# An antibody Fv against ribosomal protein mL49

The target is mL49, a protein of the large mitochondrial ribosomal subunit in Schizosaccharomyces pombe. Its binding site is mostly helical, with neighbouring loops, and mixes hydrophobic and charged side chains.

Target sequence: STIASESLRFHVSRTPSKNLPVYLDYKQRGTKILTLIRKIHGDSNALRLRLISTLKMSPKDVYVNKLTNQVVLKGNHIVTVREWLQDQGF

Starting antibody Fv: VH: QVQLVQSGAEVKKPGSSVKVSCKASGGSFRARPLHWVRQAPGQGLEWMGEIWLLLGTIDYNQRFKGRVTITADESTSTAYMELSSLRSEDTAVYYCARFGFVNPNNDKNIWGQGTLVTVSS VL: DIVMTQTPLSLSVTPGQPASISCRSSQSLLDEYGFTLLHWYLQKPGQSPQLLIYEVSNRASGVPDRFSGSGSGTDFTLKISRVEAEDVGVYYCMQSVESPHTFGQGTKLEIK

The predicted pose of the binder on its target:
Amino acid sequence: STIASESLRFHVSRTPSKNLPVYLDYKQRGTKILTLIRKIHGDSNALRLRLISTLKMSPKDVYVNKLTNQVVLKGNHIVTVREWLQDQGF
Amino acid sequence: QVQLVQSGAEVKKPGSSVKVSCKASGGSFRARPLHWVRQAPGQGLEWMGEIWLLLGTIDYNQRFKGRVTITADESTSTAYMELSSLRSEDTAVYYCARFGFVNPNNDKNIWGQGTLVTVSS
Amino acid sequence: DIVMTQTPLSLSVTPGQPASISCRSSQSLLDEYGFTLLHWYLQKPGQSPQLLIYEVSNRASGVPDRFSGSGSGTDFTLKISRVEAEDVGVYYCMQSVESPHTFGQGTKLEIK
């Protein structure tokens, strides 16, 4: 996606295998599920805010990991996030 | 690429119902809300409701007080809007439309061609 | 329901001259995450509406740069720097910050 991010303050790159970089991460012996968005270029908080607004999520359930620049969603949102990203042209 | 094709014009009597179809092609059917908007002759636009399969939600304009029912068949990529207890003021062109635009390369805000529904005795 | 009020309701413009359309909402269109969900549509004669501007000031794909949007809160403006013949039609503002989504009454643009 080359012109997908013209007006956006962020871009999400696909993996070399052309897959959207959205993964599940299981924490605390599998009792906590996180959905991670990786390979974010630009303003990760802008992506976070857009997700919350568009998908009507709780702000407390979506955060930016400042060390990795990844957006993290509490719970299993892998299908929803991948479909949303694809629709956004990433 | 993406196209919304609606069913043909209908003439209905007061008190009856109409069901308009909207077939989507050339893109993901479930990823964006699909909206219904009507326009009475010579008048403005009025939002009737939406269905969003990705989130599993349906939302209606309460002005229609339960007269509108929106459904979708994902296997045929077709949405439906049914308006019951028709009155003459329901005469309008009914549009289906896809809204969903947070970036410019995917601003496929596509409207169907419209379906004229005429309610007359 | 958020009431959207457009002025003027009709506008006749000499080709090459600017045009300006105002849209006011009965409450703020700024959502709690910093997005202002005000959009502009053009319905050309005999056609379905088409998106011109989304989120106040962003031009949709293929929309000429003579179209610009501005505003915040409850007060918004669509400007056409030099009106051309293909700009004729009815312009609508629309809010998507809350249900039901609502449109302004429309502004009919004609060439003088």

Every structure and every change in binding described here is computed rather than measured. HC and LC mark the binder's heavy and light chains, and numbering runs sequentially along each chain shown. Each candidate is built on, and compared with, the best design so far. Its changes carry forward only where stated.

## The HC CDR3 loop

HC Phe99 has no steady target contact, while HC Asn106 hydrogen-bonds to the backbone of target Asp87 and rests against Gln88. Does HC Phe99Met with HC Asn106Tyr send predicted binding up, down, or leave it flat?

Flat. The methionine makes no steady contact, and the tyrosine lies along target Asp87, Gln88 and Gly89. Broader packing may roughly repay the lost hydrogen bond.

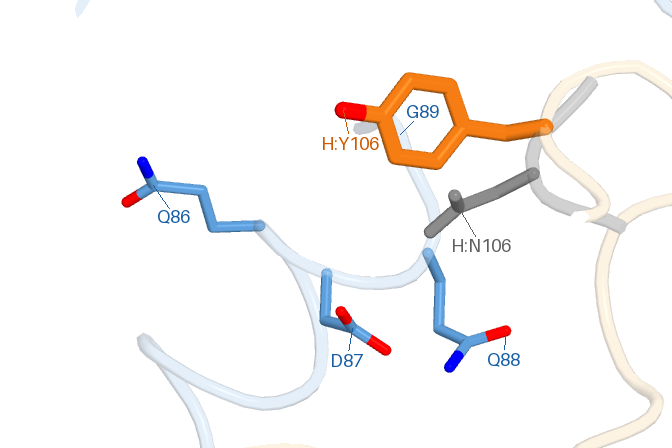
HC Asn106Tyr beside target Asp87, Gln88 and Gly89, with the old side chain gray, the new one orange and target residues blue. Each close-up shows one of several predicted models, with close polar atoms joined by dashes; the text follows the consensus of the predictions, so the two can differ.

What is the verdict on HC Gly100Pro, at a position without steady contact, together with HC Asn106Thr, which replaces the same hydrogen-bonding asparagine?

Indifferent: no real change is predicted. The proline stays clear of the target, and the threonine touches target Gln88 without bonding to Asp87, suggesting that this bond is dispensable.

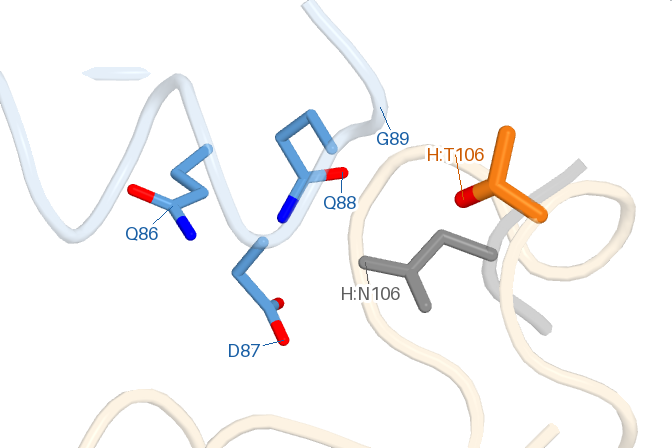
HC Asn106Thr beside target Asp87, Gln88 and Gly89.

Up, down, or flat: binding when HC Asn106Tyr is paired with HC Leu34Ile, at another position lacking steady contact?

Down, in the prediction. The tyrosine meets target Gln88 and Gly89, and the isoleucine makes no lasting contact. Since the same tyrosine was tolerated earlier, suspicion falls on the isoleucine, whose branching might disturb the support of its loop.

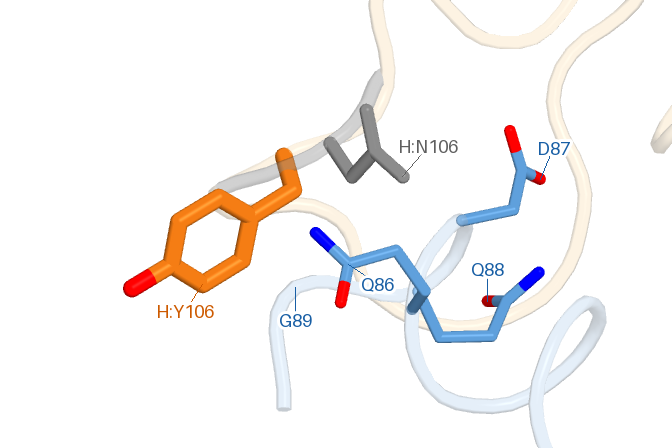
HC Asn106Tyr with target residues Gln86 through Gly89.

## HC CDR2 and LC CDR1 along the helix

HC Trp52 lies against target Thr54 and Leu55, HC Asn105 grazes the target's N-terminal stretch, Gln88 and Gly89, and LC Leu37 has no steady contact. Would a candidate with HC Trp52Ser, HC Asn105Ser, HC Asn106Tyr and LC Leu37Lys outcompete the best design so far?

Plausibly not; they are predicted to be evenly matched. HC Ser52 loses the tryptophan's contacts, and LC Lys37 sits near the like charge of target Arg50. Perhaps in compensation, HC Ser105 hydrogen-bonds to target Glu6 and HC Tyr106 covers target Asp87 through Gly89.

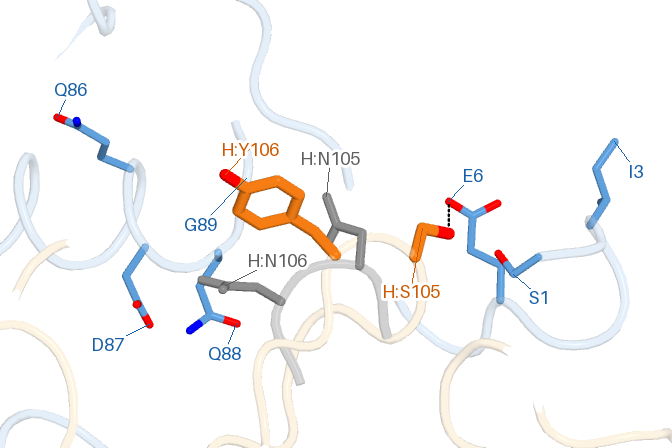
HC Asn106Tyr and HC Asn105Ser near target Glu6, Asp87, Gln88 and Gly89.

LC Asp31 hydrogen-bonds to target Ser53. Which way does binding move when LC Asp31Ser accompanies HC Trp52Ser, HC Asn105Ser and HC Asn106Tyr?

Predicted binding stays flat. Neither LC Ser31 nor HC Ser52 holds a contact. HC Ser105 bonds to the backbone of target Thr2 and touches Ala4, while HC Tyr106 meets target Asp87 and Gly89, so gains may again balance losses.

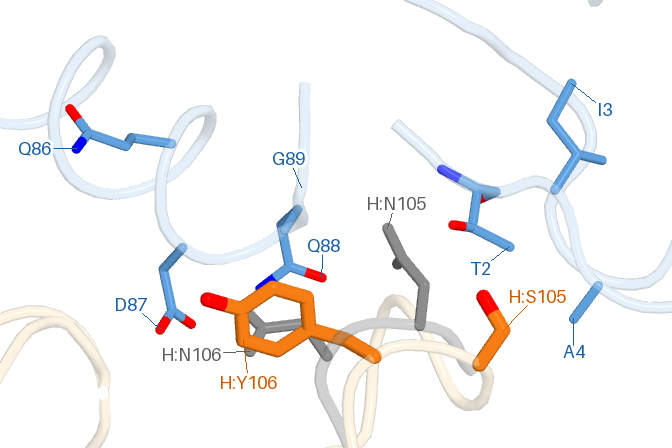
HC Asn106Tyr and HC Asn105Ser near target Thr2, Ala4, Asp87 and Gly89.

What is the verdict on HC Ser28Asn, HC Trp52Ser, HC Asp107Asn and LC Ser96Thr, where only the tryptophan starts with steady contacts?

Unfavorable: weaker binding is predicted. The pose shifts, and of the new residues only HC Asn28 even brushes the target, at Glu83. Losing the large ring plausibly costs more without the accompanying changes at HC 105 and 106.

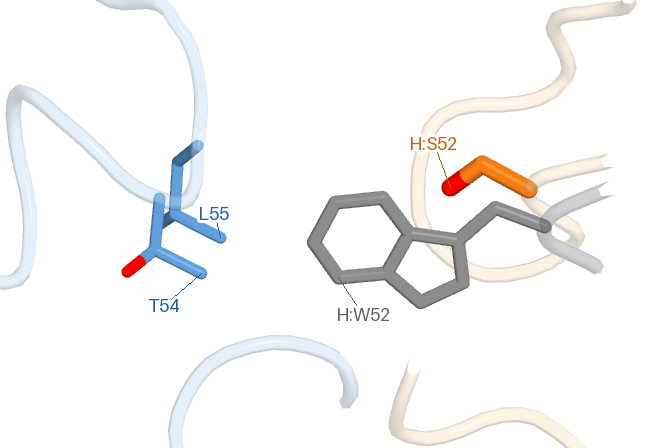
HC Trp52Ser beside target Thr54 and Leu55.

HC Leu55 touches target Leu55, HC Pro104 touches target Glu6, and LC Phe35 rests on target Leu49, Arg50 and Ser53. Up, down, or flat after HC Leu55Phe, HC Pro104Lys and LC Phe35Glu, together with LC Asp31Ser?

Sharply down, by prediction. The binder finds no reliable placement, so its new contacts cannot be read. Putting a charge where an aromatic ring covered the helix is a reasonable suspect, but no change is isolated.

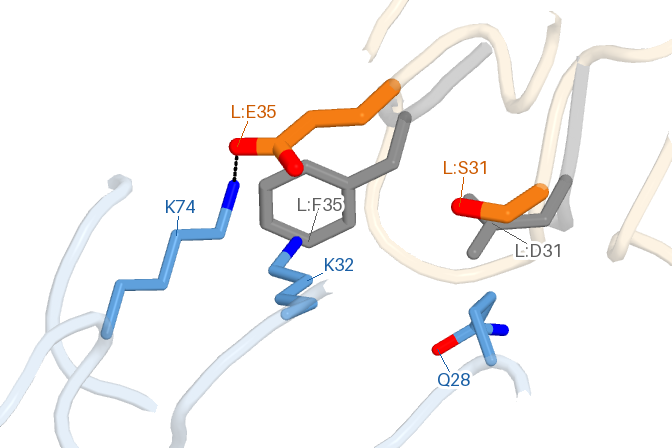
LC Phe35Glu and LC Asp31Ser with target Gln28, Lys32 and Lys74, the old binder laid onto the new pose.

## The rim of the interface

Would HC Ser28Asn, HC Asn106Tyr, HC Asp107Asn and LC Glu32Lys together outcompete the best design so far? Among the old residues, only HC Asn106 steadily engages the target, at Asp87 and Gln88.

Yes, the prediction says they plausibly would, and all four carry forward. HC Tyr106 lies against target Gln88 and Gly89, HC Asn28 grazes target Glu83, and the other two have no steady contact. Removing two acids and adding a lysine may suit a site bearing Glu83 and Asp87, though the credit belongs to the set.

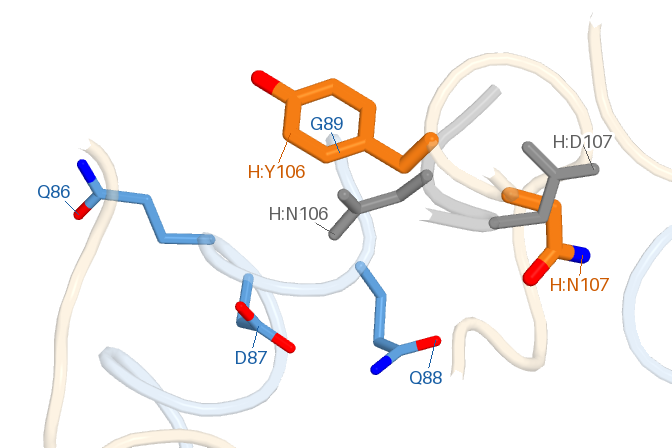
HC Asn106Tyr and HC Asp107Asn near target Asp87, Gln88 and Gly89.

LC Asp31 bonds to target Ser53, whereas LC His101 has no lasting contact. Is binding up, down, or flat with LC Asp31Ser and LC His101Tyr?

Up, as computed, and both changes are kept. Neither new residue steadily touches the target, so the contacts do not explain the gain.

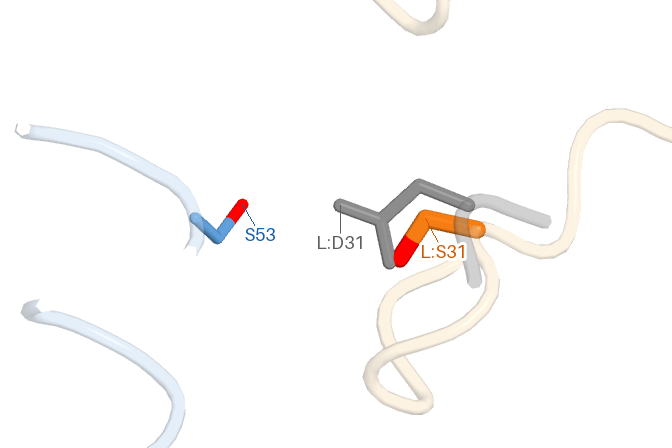
LC Asp31Ser beside target Ser53.

HC Trp52 still meets target Thr54 and Leu55, and HC Tyr106 spans target Asp87 through Gly89. What is the verdict on HC Trp52Phe with HC Tyr106Asn?

Unfavorable: modelled binding weakens. The phenylalanine only skims target Thr54, and the asparagine recovers its bond to the target Asp87 backbone but lacks the ring's packing. Less covered surface at either position could be responsible.

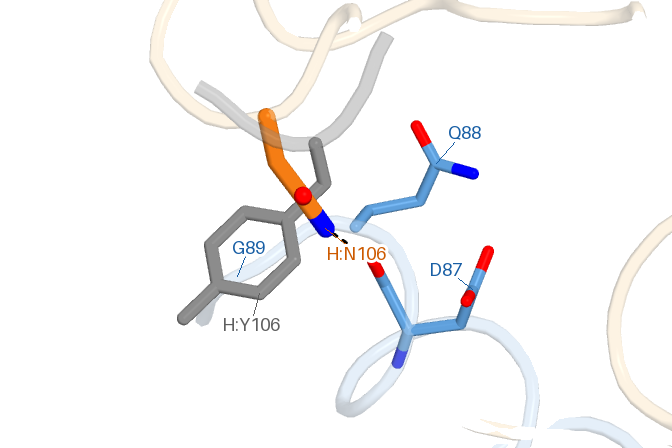
HC Tyr106Asn beside target Asp87, Gln88 and Gly89.

## The CDR1 loops on the helices

HC Ala31 touches target Asp87, and the framework residue LC Tyr54 brushes target Ser7. Up, down, or flat after HC Ala31Tyr and LC Tyr54Val?

Predicted binding goes up, and both changes join the best design so far. HC Tyr31 reaches target Val79, Thr80 and Glu83, while the valine has no steady contact. HC Arg32 takes over from HC Arg30 in the salt bridge to target Glu83. The ring's coverage of the helix is a likely contributor, though it is not tested alone.

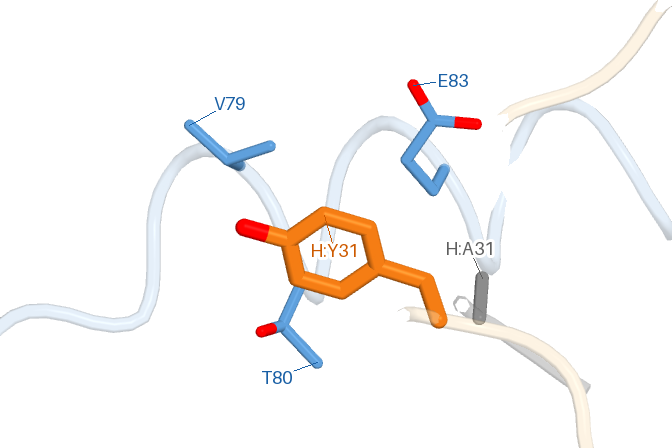
HC Ala31Tyr with target Val79, Thr80 and Glu83, the old binder laid onto the new pose.

LC Tyr33 lies on target Ile52, Ser53 and Pro59. HC Pro104 now touches target Ser7, which LC Asn58 grazes. Would LC Tyr33Thr, LC Asn58Ser and HC Pro104Ser, with HC Tyr106Gln beside target Gln88, outcompete the best design so far?

No, this candidate is expected to lose by a wide margin. LC Thr33 reaches target Leu49, Ile52 and Ser53 but not Pro59, and LC Ser58 holds no contact. HC Ser104 bonds to the target Asp87 backbone, while HC Gln106 merely skims target Gln86. Removing two aromatic rings and a loop-stiffening proline probably outweighs the new bond.

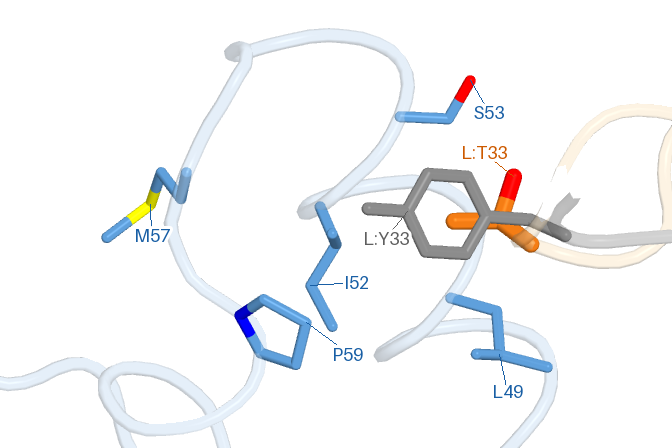
LC Tyr33Thr among target Leu49, Ile52, Ser53 and Pro59.

What is the verdict on HC Tyr31Ala, at the contact with target Val79, Thr80 and Glu83, plus LC Phe35Tyr, at the contact with target Leu49, Arg50 and Ser53?

Unfavorable: computed binding is weaker. The alanine returns to target Asp87. LC Tyr35 bonds to the backbone of target Ala46 and keeps Leu49 and Arg50, but loses Ser53. The lost packing at HC 31 could explain the drop, so the added hydroxyl cannot be judged separately.

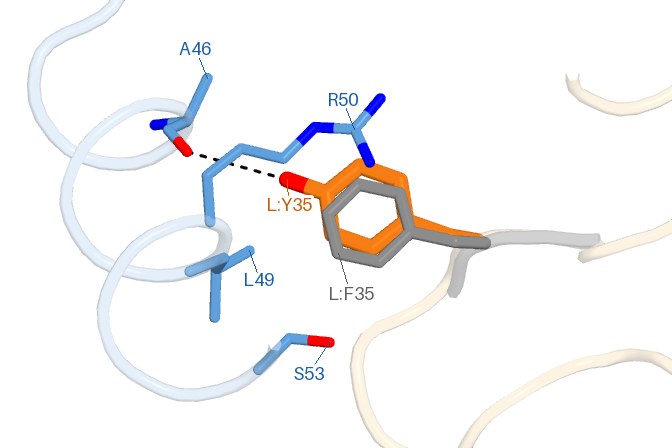
LC Phe35Tyr near target Ala46, Leu49, Arg50 and Ser53.

## The heavy chain around target Trp84 and Asp87

HC Val102 nestles among target Arg50, Trp84 and Gln88, while HC Arg98 has no steady contact. Does binding rise, fall, or hold with HC Arg98His and HC Val102Tyr?

It is predicted to fall steeply. The tyrosine meets target Leu8 and Arg50, giving up Trp84 and Gln88, and HC Tyr31 leaves target Val79 and Thr80. The ring may be too bulky here, although the histidine, still out of contact, might also unsettle the loop's base.

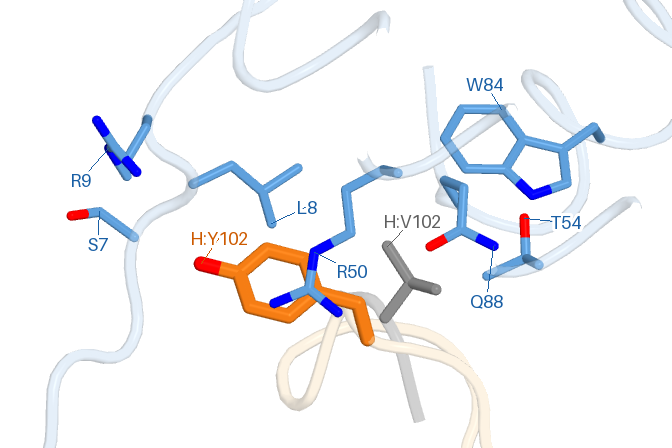
HC Val102Tyr among target Leu8, Arg50, Trp84 and Gln88.

HC Arg32 forms salt bridges with target Glu83 and Asp87. Up, down, or flat after HC Arg32Tyr, with HC Val102Leu beside target Trp84?

Down, as modelled. The leucine keeps the valine's partners, whereas HC Tyr32 only rests against target Asp87, and HC Tyr31 slips off target Val79 and Thr80. Lost charge pairing seems the likelier cause, even though HC Arg30 regains its bridge to target Glu83.

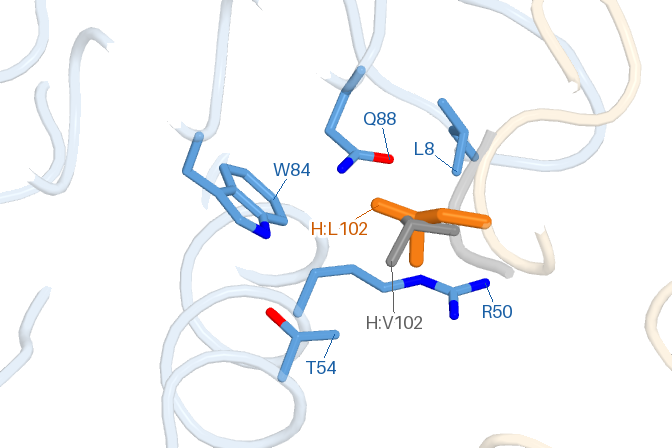
HC Val102Leu among target Arg50, Trp84 and Gln88.

What is the verdict on HC Tyr31Ala with HC Tyr106Asn, replacing the rings that lie by target Thr80 and Gln88 respectively?

Unfavorable: weaker binding is expected. The asparagine bonds to the target Asp87 backbone and still touches Gln88 and Gly89, but the alanine reaches only Asp87. HC Arg32 also loses target Glu83. This fits a role for the ring at HC 31 without isolating it.

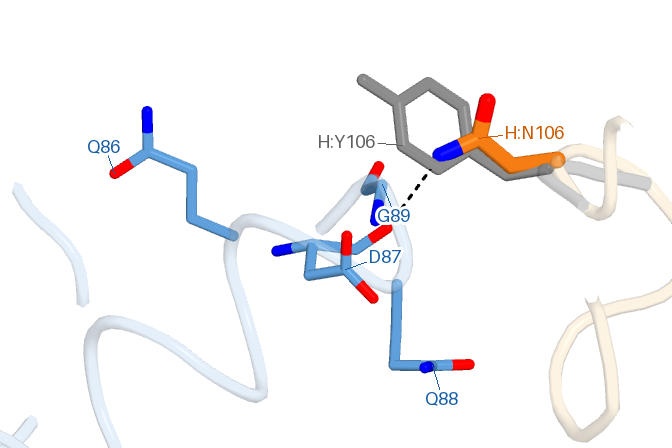
HC Tyr106Asn with target residues Gln86 through Gly89.

Would HC Tyr31Ala and HC Tyr106Pro, replacing those same rings, outcompete the best design so far when joined by HC Leu34Ile and HC Gly100Phe, at positions without steady contact?

No, the candidate is predicted to lose. The pose shifts and HC Phe100 gains target Thr54 and Trp84, but the alanine touches only target Asp87, and the proline and isoleucine hold no contact. The new packing apparently fails to repay what is lost.

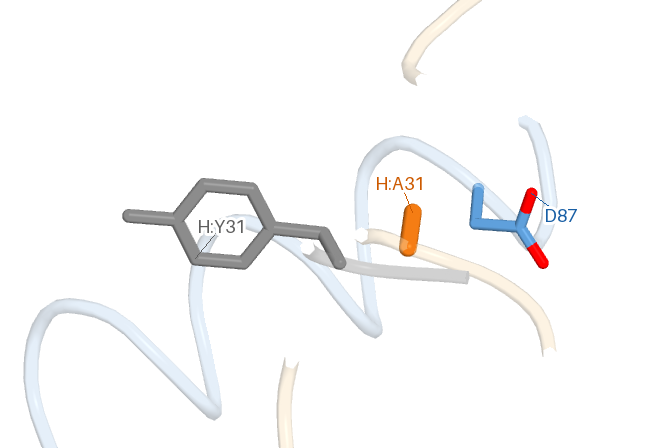
HC Tyr31Ala with target Asp87, the old binder laid onto the new pose.

## The whole interface

The best design overall carries HC Ser28Asn, Ala31Tyr, Asn106Tyr and Asp107Asn, with LC Asp31Ser, Glu32Lys, Tyr54Val and His101Tyr. It is predicted to bind far better than the starting design, through a confidently modelled interface.

Its sequence: VH: QVQLVQSGAEVKKPGSSVKVSCKASGGNFRYRPLHWVRQAPGQGLEWMGEIWLLLGTIDYNQRFKGRVTITADESTSTAYMELSSLRSEDTAVYYCARFGFVNPNYNKNIWGQGTLVTVSS VL: DIVMTQTPLSLSVTPGQPASISCRSSQSLLSKYGFTLLHWYLQKPGQSPQLLIVEVSNRASGVPDRFSGSGSGTDFTLKISRVEAEDVGVYYCMQSVESPYTFGQGTKLEIK

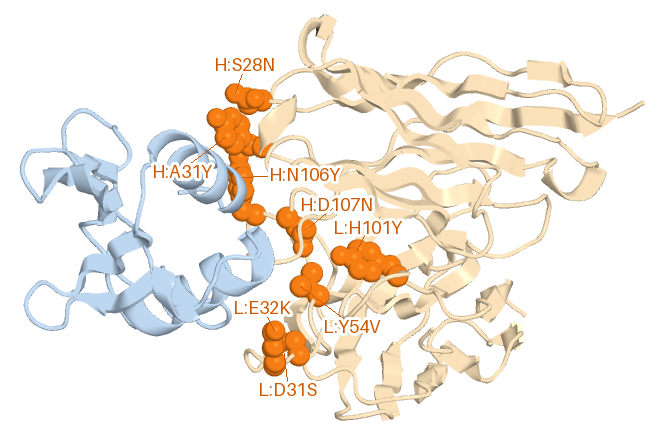
The whole final complex, with the target pale blue, the binder pale orange and side chains that differ from the start as orange spheres.

Along target Val79 through Gly89, the predictions favor tyrosines at HC 31 and 106, an arginine at HC 32 to pair with target Glu83 and Asp87, and a compact hydrophobic residue at HC 102 against target Trp84. HC Asn103 bonds to the target Gln88 backbone, while HC Pro104 and HC Asn105 reach target Ser7 and Ser5.

Along target Leu49 through Pro59, they favor aromatic side chains at HC 52, LC 33 and LC 35, with LC Glu55 pairing with target Arg50. Fewer acidic residues at the binder's rim may also help.

The predictions argue against stripping away these rings, crowding HC 102, or removing the charge at HC 32, and an added hydrogen bond does not reliably replace lost packing. Because every candidate combines changes, each of these preferences remains an inference.